How can an antibody grip a surface where greasy side chains lie among long, positively charged ones? On the strands of this TonB C-terminal domain-containing protein from Xanthomonadaceae, tryptophan and valine sit beside arginine and lysine, and any polar group that a binder covers needs a partner to replace water.

The target sequence is MPACKTPAPDLSPFVVVVQLDAAGRIGRTWRKGNSPLSICVQKTLQGRQLPAPPQTPFLTSFELSFK

The starting antibody Fv is VH: EVQLVQSGAEVKKPGSSVKVSCKASGYTFSGHAISWVRQAPGQGLEWMGEIMPLVGFTYYAQKFQGRVTITADESTSTAYMELSSLRSEDTAVYYCARASNHVIGLFEYWGQGTLVTVSS VL: NFMLTQPHSVSESPGKTVTISCTRSSGSIGDDDVQWYQQRPGSAPTTVIYRDSERPSGVPDRFSGSIDSSSNSASLTISGLKTEDEADYYCQSVDDTLQRGVFGGGTKLTVL

This is the structural model for those sequences.
């Protein structure tokens, strides 16, 4: 499994949108951004457990920016 | 019941454009990605691109980059695929398909297909 | 940015077993799940295997899917062949890096 960090990573902003099921598990994701970091974050989020949402389908986003 | 109903067959001249529609029903339209897949006569399935309607993210196969535009209209629950600069090689049945939110990569539901014939 | 290669055609007699291969050109076959679709003439594809080896409800257990990392391939196996199994079969996967779907070239199964 590739690490999400490299010595000189591309830190361009990216967005990952995630779909939660009724139990709060992340199933499908969509990514805007093509850096190795963005790809790694998207893969790390797949299958993660979050709090159960109030309704389904439930979509939320993770936006990552560095200074 | 999930349904994807596509627009009717079209006959087009080389150099023109075609826009195929895919009207969805039976689910929350904005919550599932829609892919477009074509099949030339006697040939295999070829993935063209995808849209996630809620956020408007689009993804295109390299082969079609610059000629294909995929859009969605949430108010009518309809996805569109427009292919420009048509050639005879673009003669095919064009399918829309709804992606699964639970099984990554799976196309669960398919439209009936739209034949586009490009002839001079 | 990979391709999936299938044999163009396979044939076998009713009651026998056939295996259709799907070889990935670059990266590991295990990196991305493989789906299998059946398509009869004039119809849209339907799923027979997803996530390498899972069957949708209604698909007979004589359909099975597997992965072989040594040959970098997936396989669809149909045992107890019936004439109704005569169709085209496609493997499919997703290139996560490019966010693109990939289909194999398709295999025509003839049941003689």
């Amino acid at each position: 499994m590739p690490a999400c960090k490299t010595p000189a990573p591309d830190l361009s902003p990216f967005v990952v949108v995630v779909q939660l099921d009724a139990a709060g598990r992340i199933g499908r994701t969509w990514r805007k951004g093509n850096s190795p970091l963005s790809i790694c974050v998207q893969k790390t989020l797949q299958g993660r457990q979050l709090p159960a949402p109030p309704q389904t389908p439930f979509l939320t986003s993770f936006e990552l920016s560095f200074k | 019941e999930v349904q994807l109903v596509q627009s009717g067959a079209e006959v087009k001249k080389p150099g023109s454009s075609v826009k195929v529609s895919c009207k969805a029903s039976g689910y929350t339209f904005s919550g599932h990605a829609i892919s477009w897949v074509r099949q030339a006569p006697g040939q295999g399935l070829e993935w063209m691109g995808e849209i996630m309607p809620l956020v408007g993210f689009t993804y295109y196969a390299q082969k079609f980059q610059g000629r294909v535009t995929i859009t969605a209209d949430e108010s009518t629950s309809t996805a569109y695929m427009e292919l420009s600069s048509l050639r005879s090689e673009d003669t095919a049945v064009y399918y829309c398909a709804r992606a699964s939110n639970h099984v990554i990569g799976l196309f669960e539901y398919w439209g009936q297909g739209t034949l586009v014939t490009v002839s001079s | 940015n990979f391709m999936l290669t299938q044999p163009h055609s396979v044939s076998e007699s009713p009651g026998k077993t056939v295996t259709i291969s799907c070889t990935r050109s670059s990266g590991s076959i295990g990196d991305d799940d493989v789906q299998w679709y059946q398509q009869r003439p004039g119809s849209a594809p339907t799923t027979v295997i997803y996530r390498d080896s899972e069957r949708p409800s209604g698909v007979p257990d004589r359909f099975s899917g597997s992965i072989d990392s040594s040959s970098n391939s997936a396989s669809l196996t149909i045992s107890g062949l019936k004439t109704e199994d005569e169709a085209d079969y496609y493997c499919q996967s997703v290139d996560d890096t490019l966010q693109r779907g990939v289909f194999g070239g398709g295999t025509k199964l003839t049941v003689l």

Numbering is sequential along each chain, with binder residues marked VH or VL. All structures and binding outcomes here are computational estimates, and none has been measured.

## Candidate 1

VH S100 only grazes target R28, and VL D96 grazes target R31, Q42 and K43. Is VH S100F with VL D96K favourable or unfavourable for binding?

Unfavourable, by prediction, so the start remains the best design so far. No reliable bound structure emerges. A lysine near basic target residues may be repelled, though the bulky phenylalanine could also contribute.

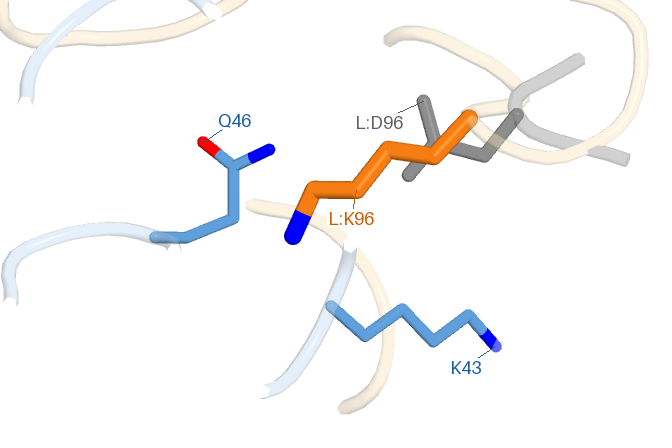
VL D96K is shown near target K43 and Q46, with the old side chain gray, the new one orange and target residues blue. Each close-up shows one of several predicted models, with close polar atoms joined by dashes; a bond that most other predictions lack is treated as absent in the text.

## Candidate 2

VH N101 rests against target Q19, while VL Q99 lies along target R31 and hydrogen-bonds to its backbone. Is VH N101G with VL Q99K better, worse or the same?

Predicted binding is worse, and the new contacts are uncertain. Placing lysine beside an arginine is a plausible cost, but the two substitutions cannot be judged separately.

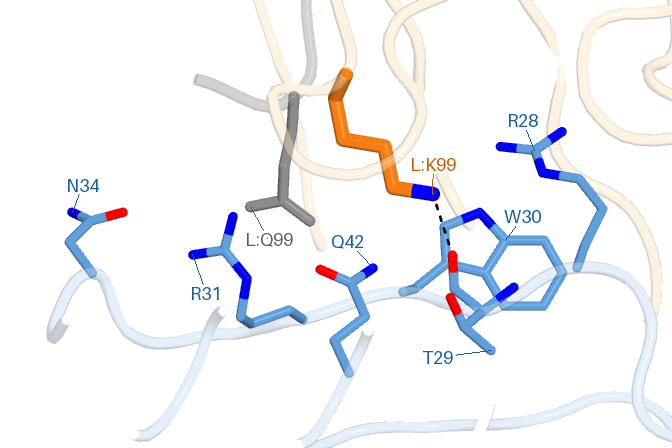
VL Q99K is shown with target R28, W30 and R31.

## Candidate 3

VH G31 brushes target L59, and VH L54 packs against it. Should we prioritize VH G31E with VH L54D?

No, computed binding falls. The complex cannot be modelled with confidence, but two carboxylates would probably shed water reluctantly beside a leucine, which offers them neither charge nor hydrogen bonds from its side chain.

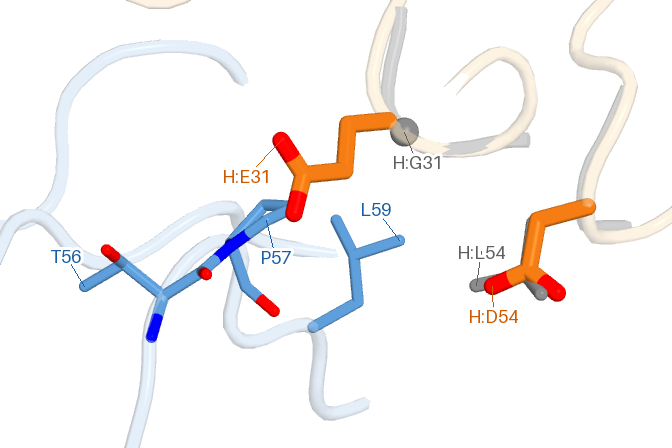
VH G31E and L54D are laid onto the earlier design's pose near target P57 and L59.

## Candidate 4

VH I104 skims target G27 and R28, and VL Q99 bonds to the backbone of target R31. Before we order VH I104S with VL Q99T, does the pair hurt binding?

Yes, binding is expected to suffer. Without a dependable structure, we can only suggest that the shorter side chains fail to reach the target.

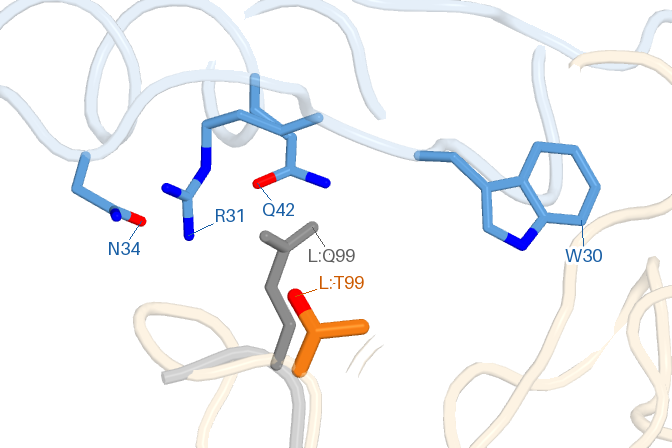
VL Q99T is laid onto the earlier design's pose near target W30 and R31.

## Candidate 5

VH G31 hardly reaches target L59. VL T97 touches target I39 and bonds through its own backbone to target R31. Is VH G31L with VL T97I bad news?

No, good news: predicted binding rises, and both substitutions carry forward. VH L31 meets target P57, and VH N101 gains a hydrogen bond to target Q19. VL I97 keeps the backbone bond but loses its packing in this model. Leucine against proline may help by burying nonpolar surface, although neither substitution is tested alone.

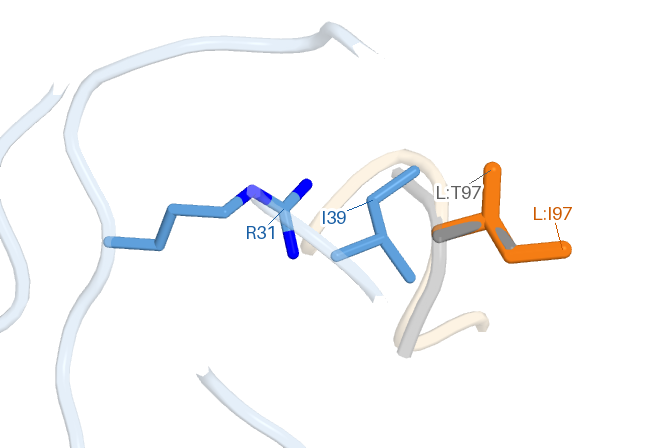
VL T97I is shown with target R31 and I39.

## Candidate 6

VH H102 has no consistent target contact, and VH I104 grazes target R28. What should we expect from VH H102L with VH I104Y?

Probably unchanged binding, the prediction says, so candidate 5 stays. VH L102 now touches target D21, and VH Y104 lies against target R28. Added contact evidently need not bring a net gain.

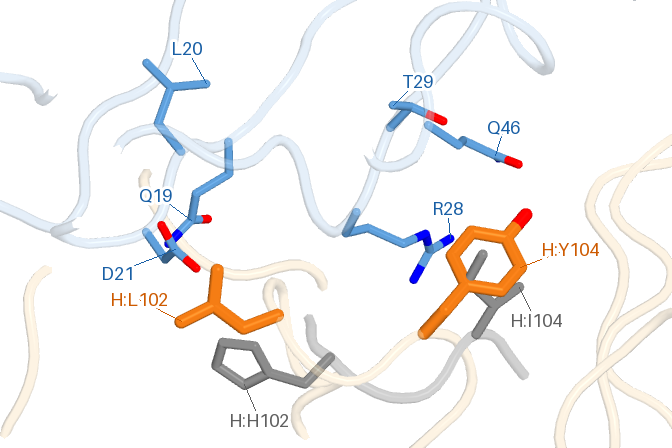
VH H102L and I104Y are shown with target Q19, D21 and R28.

## Candidate 7

VH V55 touches target V17, and VH F57 nestles among target V15, V17, W30, R31 and K32. Is VH V55L with VH F57H favourable or unfavourable?

Strongly unfavourable in the prediction, with no trustworthy bound arrangement. Histidine is smaller and more polar than phenylalanine and may suit this patch poorly, while leucine could add crowding.

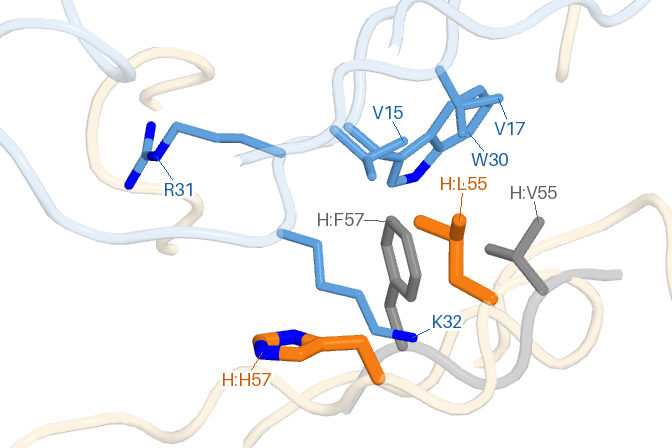
VH V55L and F57H are shown with target V15, V17 and W30.

## Candidate 8

VH A33 lightly touches target W30, and VL Q99 still holds target R31. Does VH A33F with VL Q99Y leave binding better, worse or the same?

Far worse, as computed. The geometry is unresolved, but one or both new rings may need more room than the interface allows.

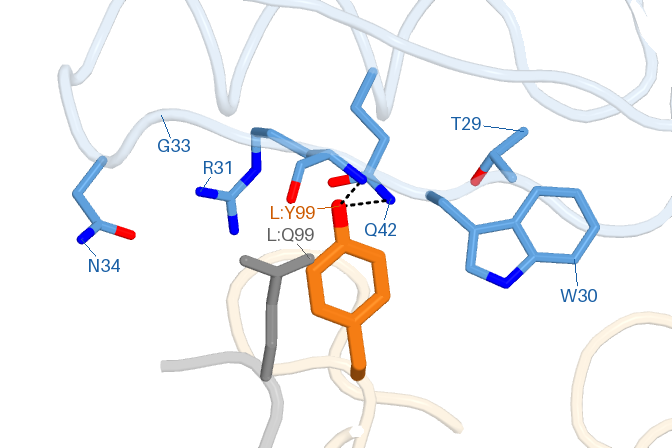
VL Q99Y is shown with target W30, R31 and N34.

## Candidate 9

VH F57 covers the patch around target W30, and VH Y59 hydrogen-bonds to the backbone of target R31. Does VH F57H with VH Y59L deserve priority?

No, predicted binding falls, and no convincing complex emerges. A leucine side chain cannot make tyrosine's hydrogen bond. Both candidates carrying VH F57H lose ground, which casts suspicion on histidine without isolating it.

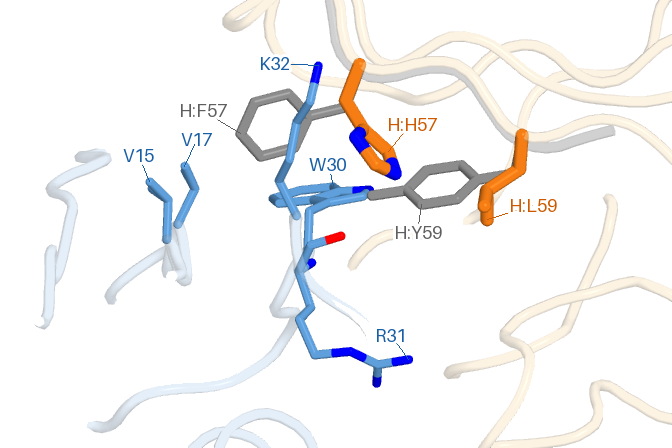
VH F57H and Y59L are laid onto the earlier design's pose near target W30, R31 and K32.

## Candidate 10

VH A99 brushes target R28, while VL Q99 bonds to the backbone of target R31. Before making VH A99E with VL Q99D, should we expect any harm?

Yes, modelled binding suffers, and the contacts are unclear. Acids near arginines sound attractive, but salt bridges need suitable geometry. Aspartate is also shorter than glutamine and lacks its hydrogen-bond donor, which may matter here.

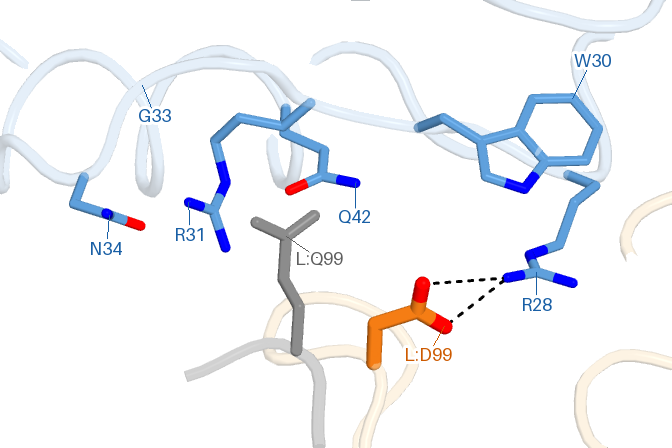
VL Q99D is shown with target R28, W30 and R31.

## Candidate 11

In CDR-H3, VH N101 touches and hydrogen-bonds to target Q19, while VH H102 has no lasting partner. Is VH N101G with VH H102L bad news?

No, predicted binding rises greatly, making this the best design so far. VH G101 forms a backbone-to-backbone hydrogen bond with target R28, and VH L102 lies against target Q19 and D21. Elsewhere, VH E50 gains a hydrogen bond to target W30 and VH I104 reaches target Q46, while VH F57 leaves target V17.

Glycine's flexibility may let the loop settle against the target strand. Each substitution appears earlier in a pair that brings no gain, so they may cooperate, or their earlier partners may mask a benefit.

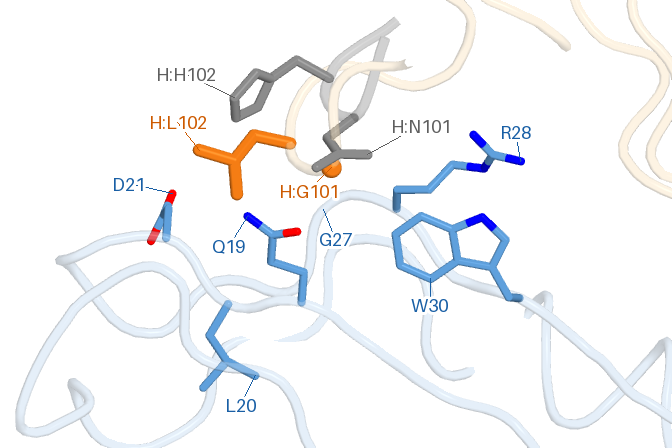
VH N101G and H102L are shown with target Q19, D21 and R28.

## Candidate 12

VH M52 rests on target W30, and VH I104 meets target R28 and Q46. What is the expected outcome of VH M52S with VH I104N?

Greatly diminished binding is predicted. No structure is firm enough to inspect, but these polar replacements probably give up nonpolar packing on the tryptophan and along the arginine.

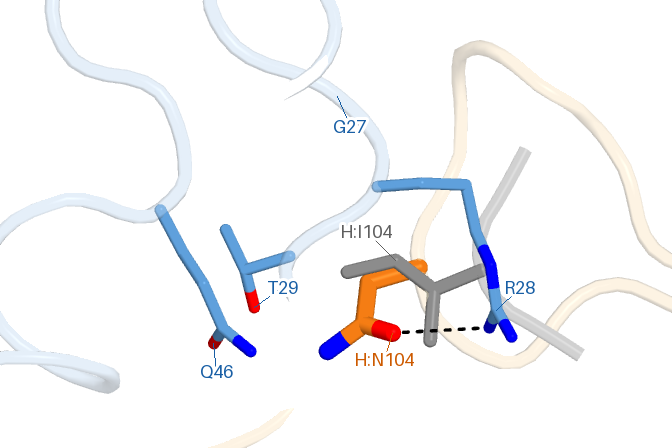
VH I104N is shown with target R28 and Q46.

## Candidate 13

VH I104 contacts target R28 and Q46, whereas VL V94 has no stable contact. Is VH I104Y with VL V94G favourable or unfavourable?

Favourable, by prediction, and both substitutions are kept. VH Y104 lies against target R28, which gains a salt bridge from VL D96 and a hydrogen bond from the VH S100 backbone. VL Q99, meanwhile, lets go of target R31.

VL G94 still has no steady target contact, so any effect is probably indirect, perhaps allowing CDR-L3 to shift. Tyrosine also appears in the neutral candidate 6, so we cannot simply credit the ring.

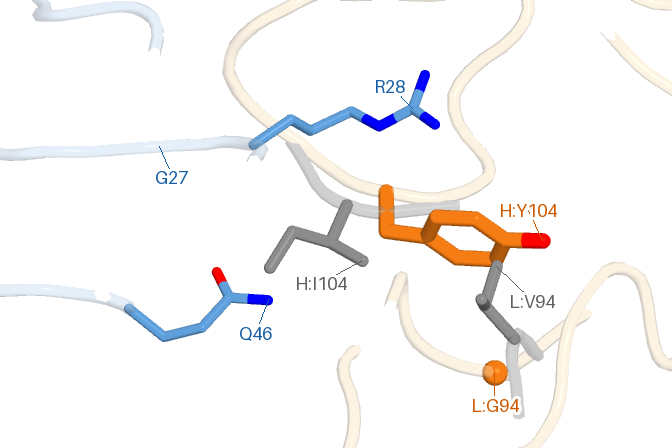
VH I104Y and VL V94G are shown with target G27, R28 and Q46.

## Candidate 14

VH F57 touches target V15, W30, R31 and K32, and VH G101 pairs with the backbone of target R28. Is VH F57Y with VH G101H better, worse or the same?

Predicted binding is far worse. VH Y57 trades target V15 for V17. VH H101 meets target P57 and loses the backbone bond, while VH L102 leaves target Q19. Giving glycine's position a side chain probably displaces the loop, though tyrosine's hydroxyl may also carry a cost.

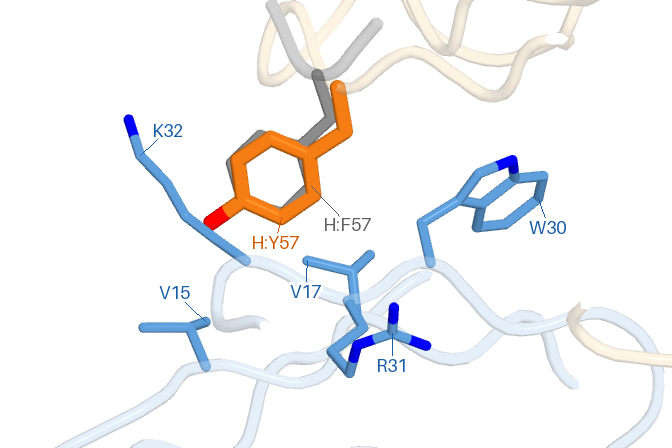
VH F57Y is shown with target V15, V17 and W30.

## Candidate 15

VH L102 lies against target Q19 and D21, and VH V103 skims target R28. Should VH L102I with VH V103L be a priority?

No, computed binding falls sharply. Both positions keep their contacts, which therefore do not explain the drop. VL R100 comes close to target R28, so repulsion between positive charges may contribute.

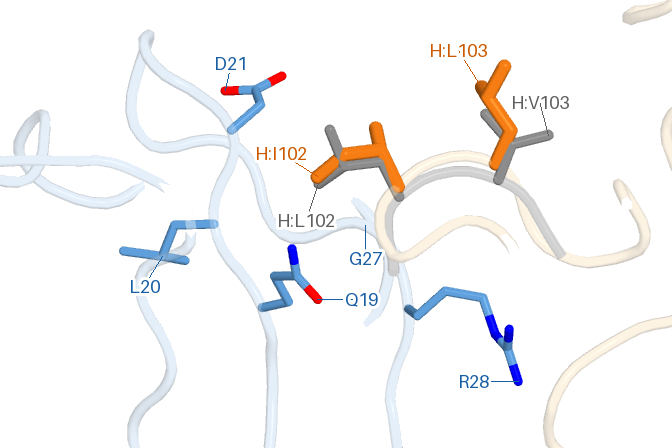
VH L102I and V103L are shown with target Q19, D21 and R28.

## Candidate 16

VH V55 touches target V17, and VH L102 covers target Q19 and D21. Before we order VH V55K with VH L102D, does the pair hurt binding?

Yes, binding is predicted to suffer badly. VH K55 keeps its packing, adds a salt bridge to target E63 and bonds through its backbone to target K32. VH D102 bonds to the backbone of target A22 but sits against the acidic target D21. VH S100 and G101 both lose their bonds to target R28, perhaps because the facing acids push CDR-H3 out of place.

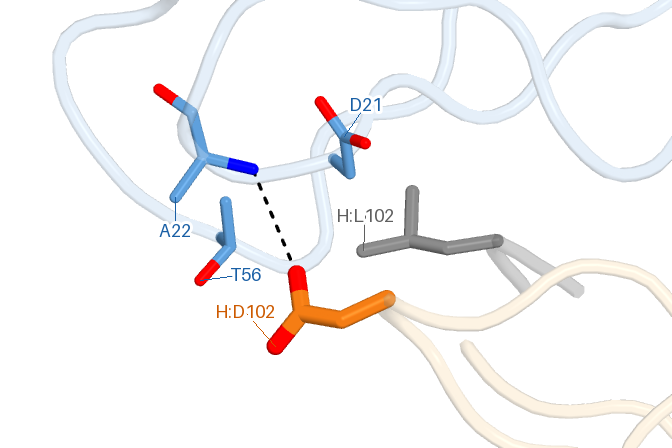
VH L102D is shown near target D21 and A22, with the old binder laid onto the new pose.

## What the predictions favour

Candidate 13 is the best overall and is predicted to bind far better than the start, with a confidently modelled interface. It carries VH G31L, N101G, H102L and I104Y, plus VL V94G and T97I.

Its sequence is VH: EVQLVQSGAEVKKPGSSVKVSCKASGYTFSLHAISWVRQAPGQGLEWMGEIMPLVGFTYYAQKFQGRVTITADESTSTAYMELSSLRSEDTAVYYCARASGLVYGLFEYWGQGTLVTVSS VL: NFMLTQPHSVSESPGKTVTISCTRSSGSIGDDDVQWYQQRPGSAPTTVIYRDSERPSGVPDRFSGSIDSSSNSASLTISGLKTEDEADYYCQSGDDILQRGVFGGGTKLTVL

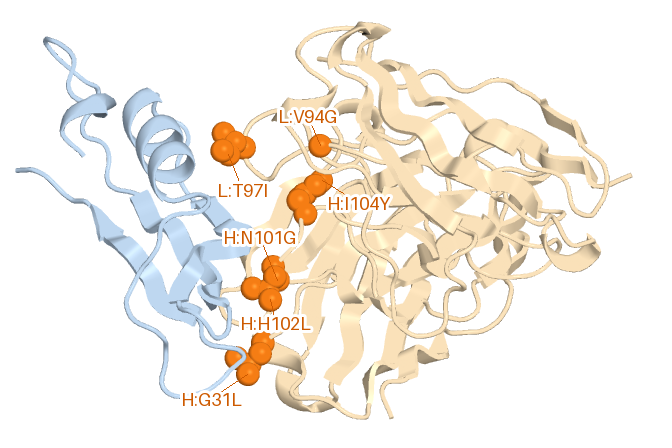
The final complex shows the target in pale blue, the binder in pale orange and the side chains that differ from the start as orange spheres.

So what does this target want? The predictions favour nonpolar cover for its exposed hydrophobic residues: small VH A33, flexible VH M52 and aromatic VH F57 around target W30, VH V55 on target V17, and leucines at VH 31 and 54 beside target P57 and L59.

They also favour well-placed partners for the arginines. Target R28 takes salt bridges from VH E50 and VL D96, packing from VH Y104, and backbone bonds from VH S100 and G101. Glycine at VH 101 and leucine at VH 102 appear to suit that arrangement. Target R31 takes hydrogen bonds from VH Y59 and the VL I97 backbone.

They disfavour polar replacements on the hydrophobic patches, like charges facing each other, and substitutions that disturb the CDR-H3 backbone bonds. Every candidate replacing VL Q99 also fares worse, although the final design does without its contact. Because the substitutions all come in pairs, each single-position preference remains an inference.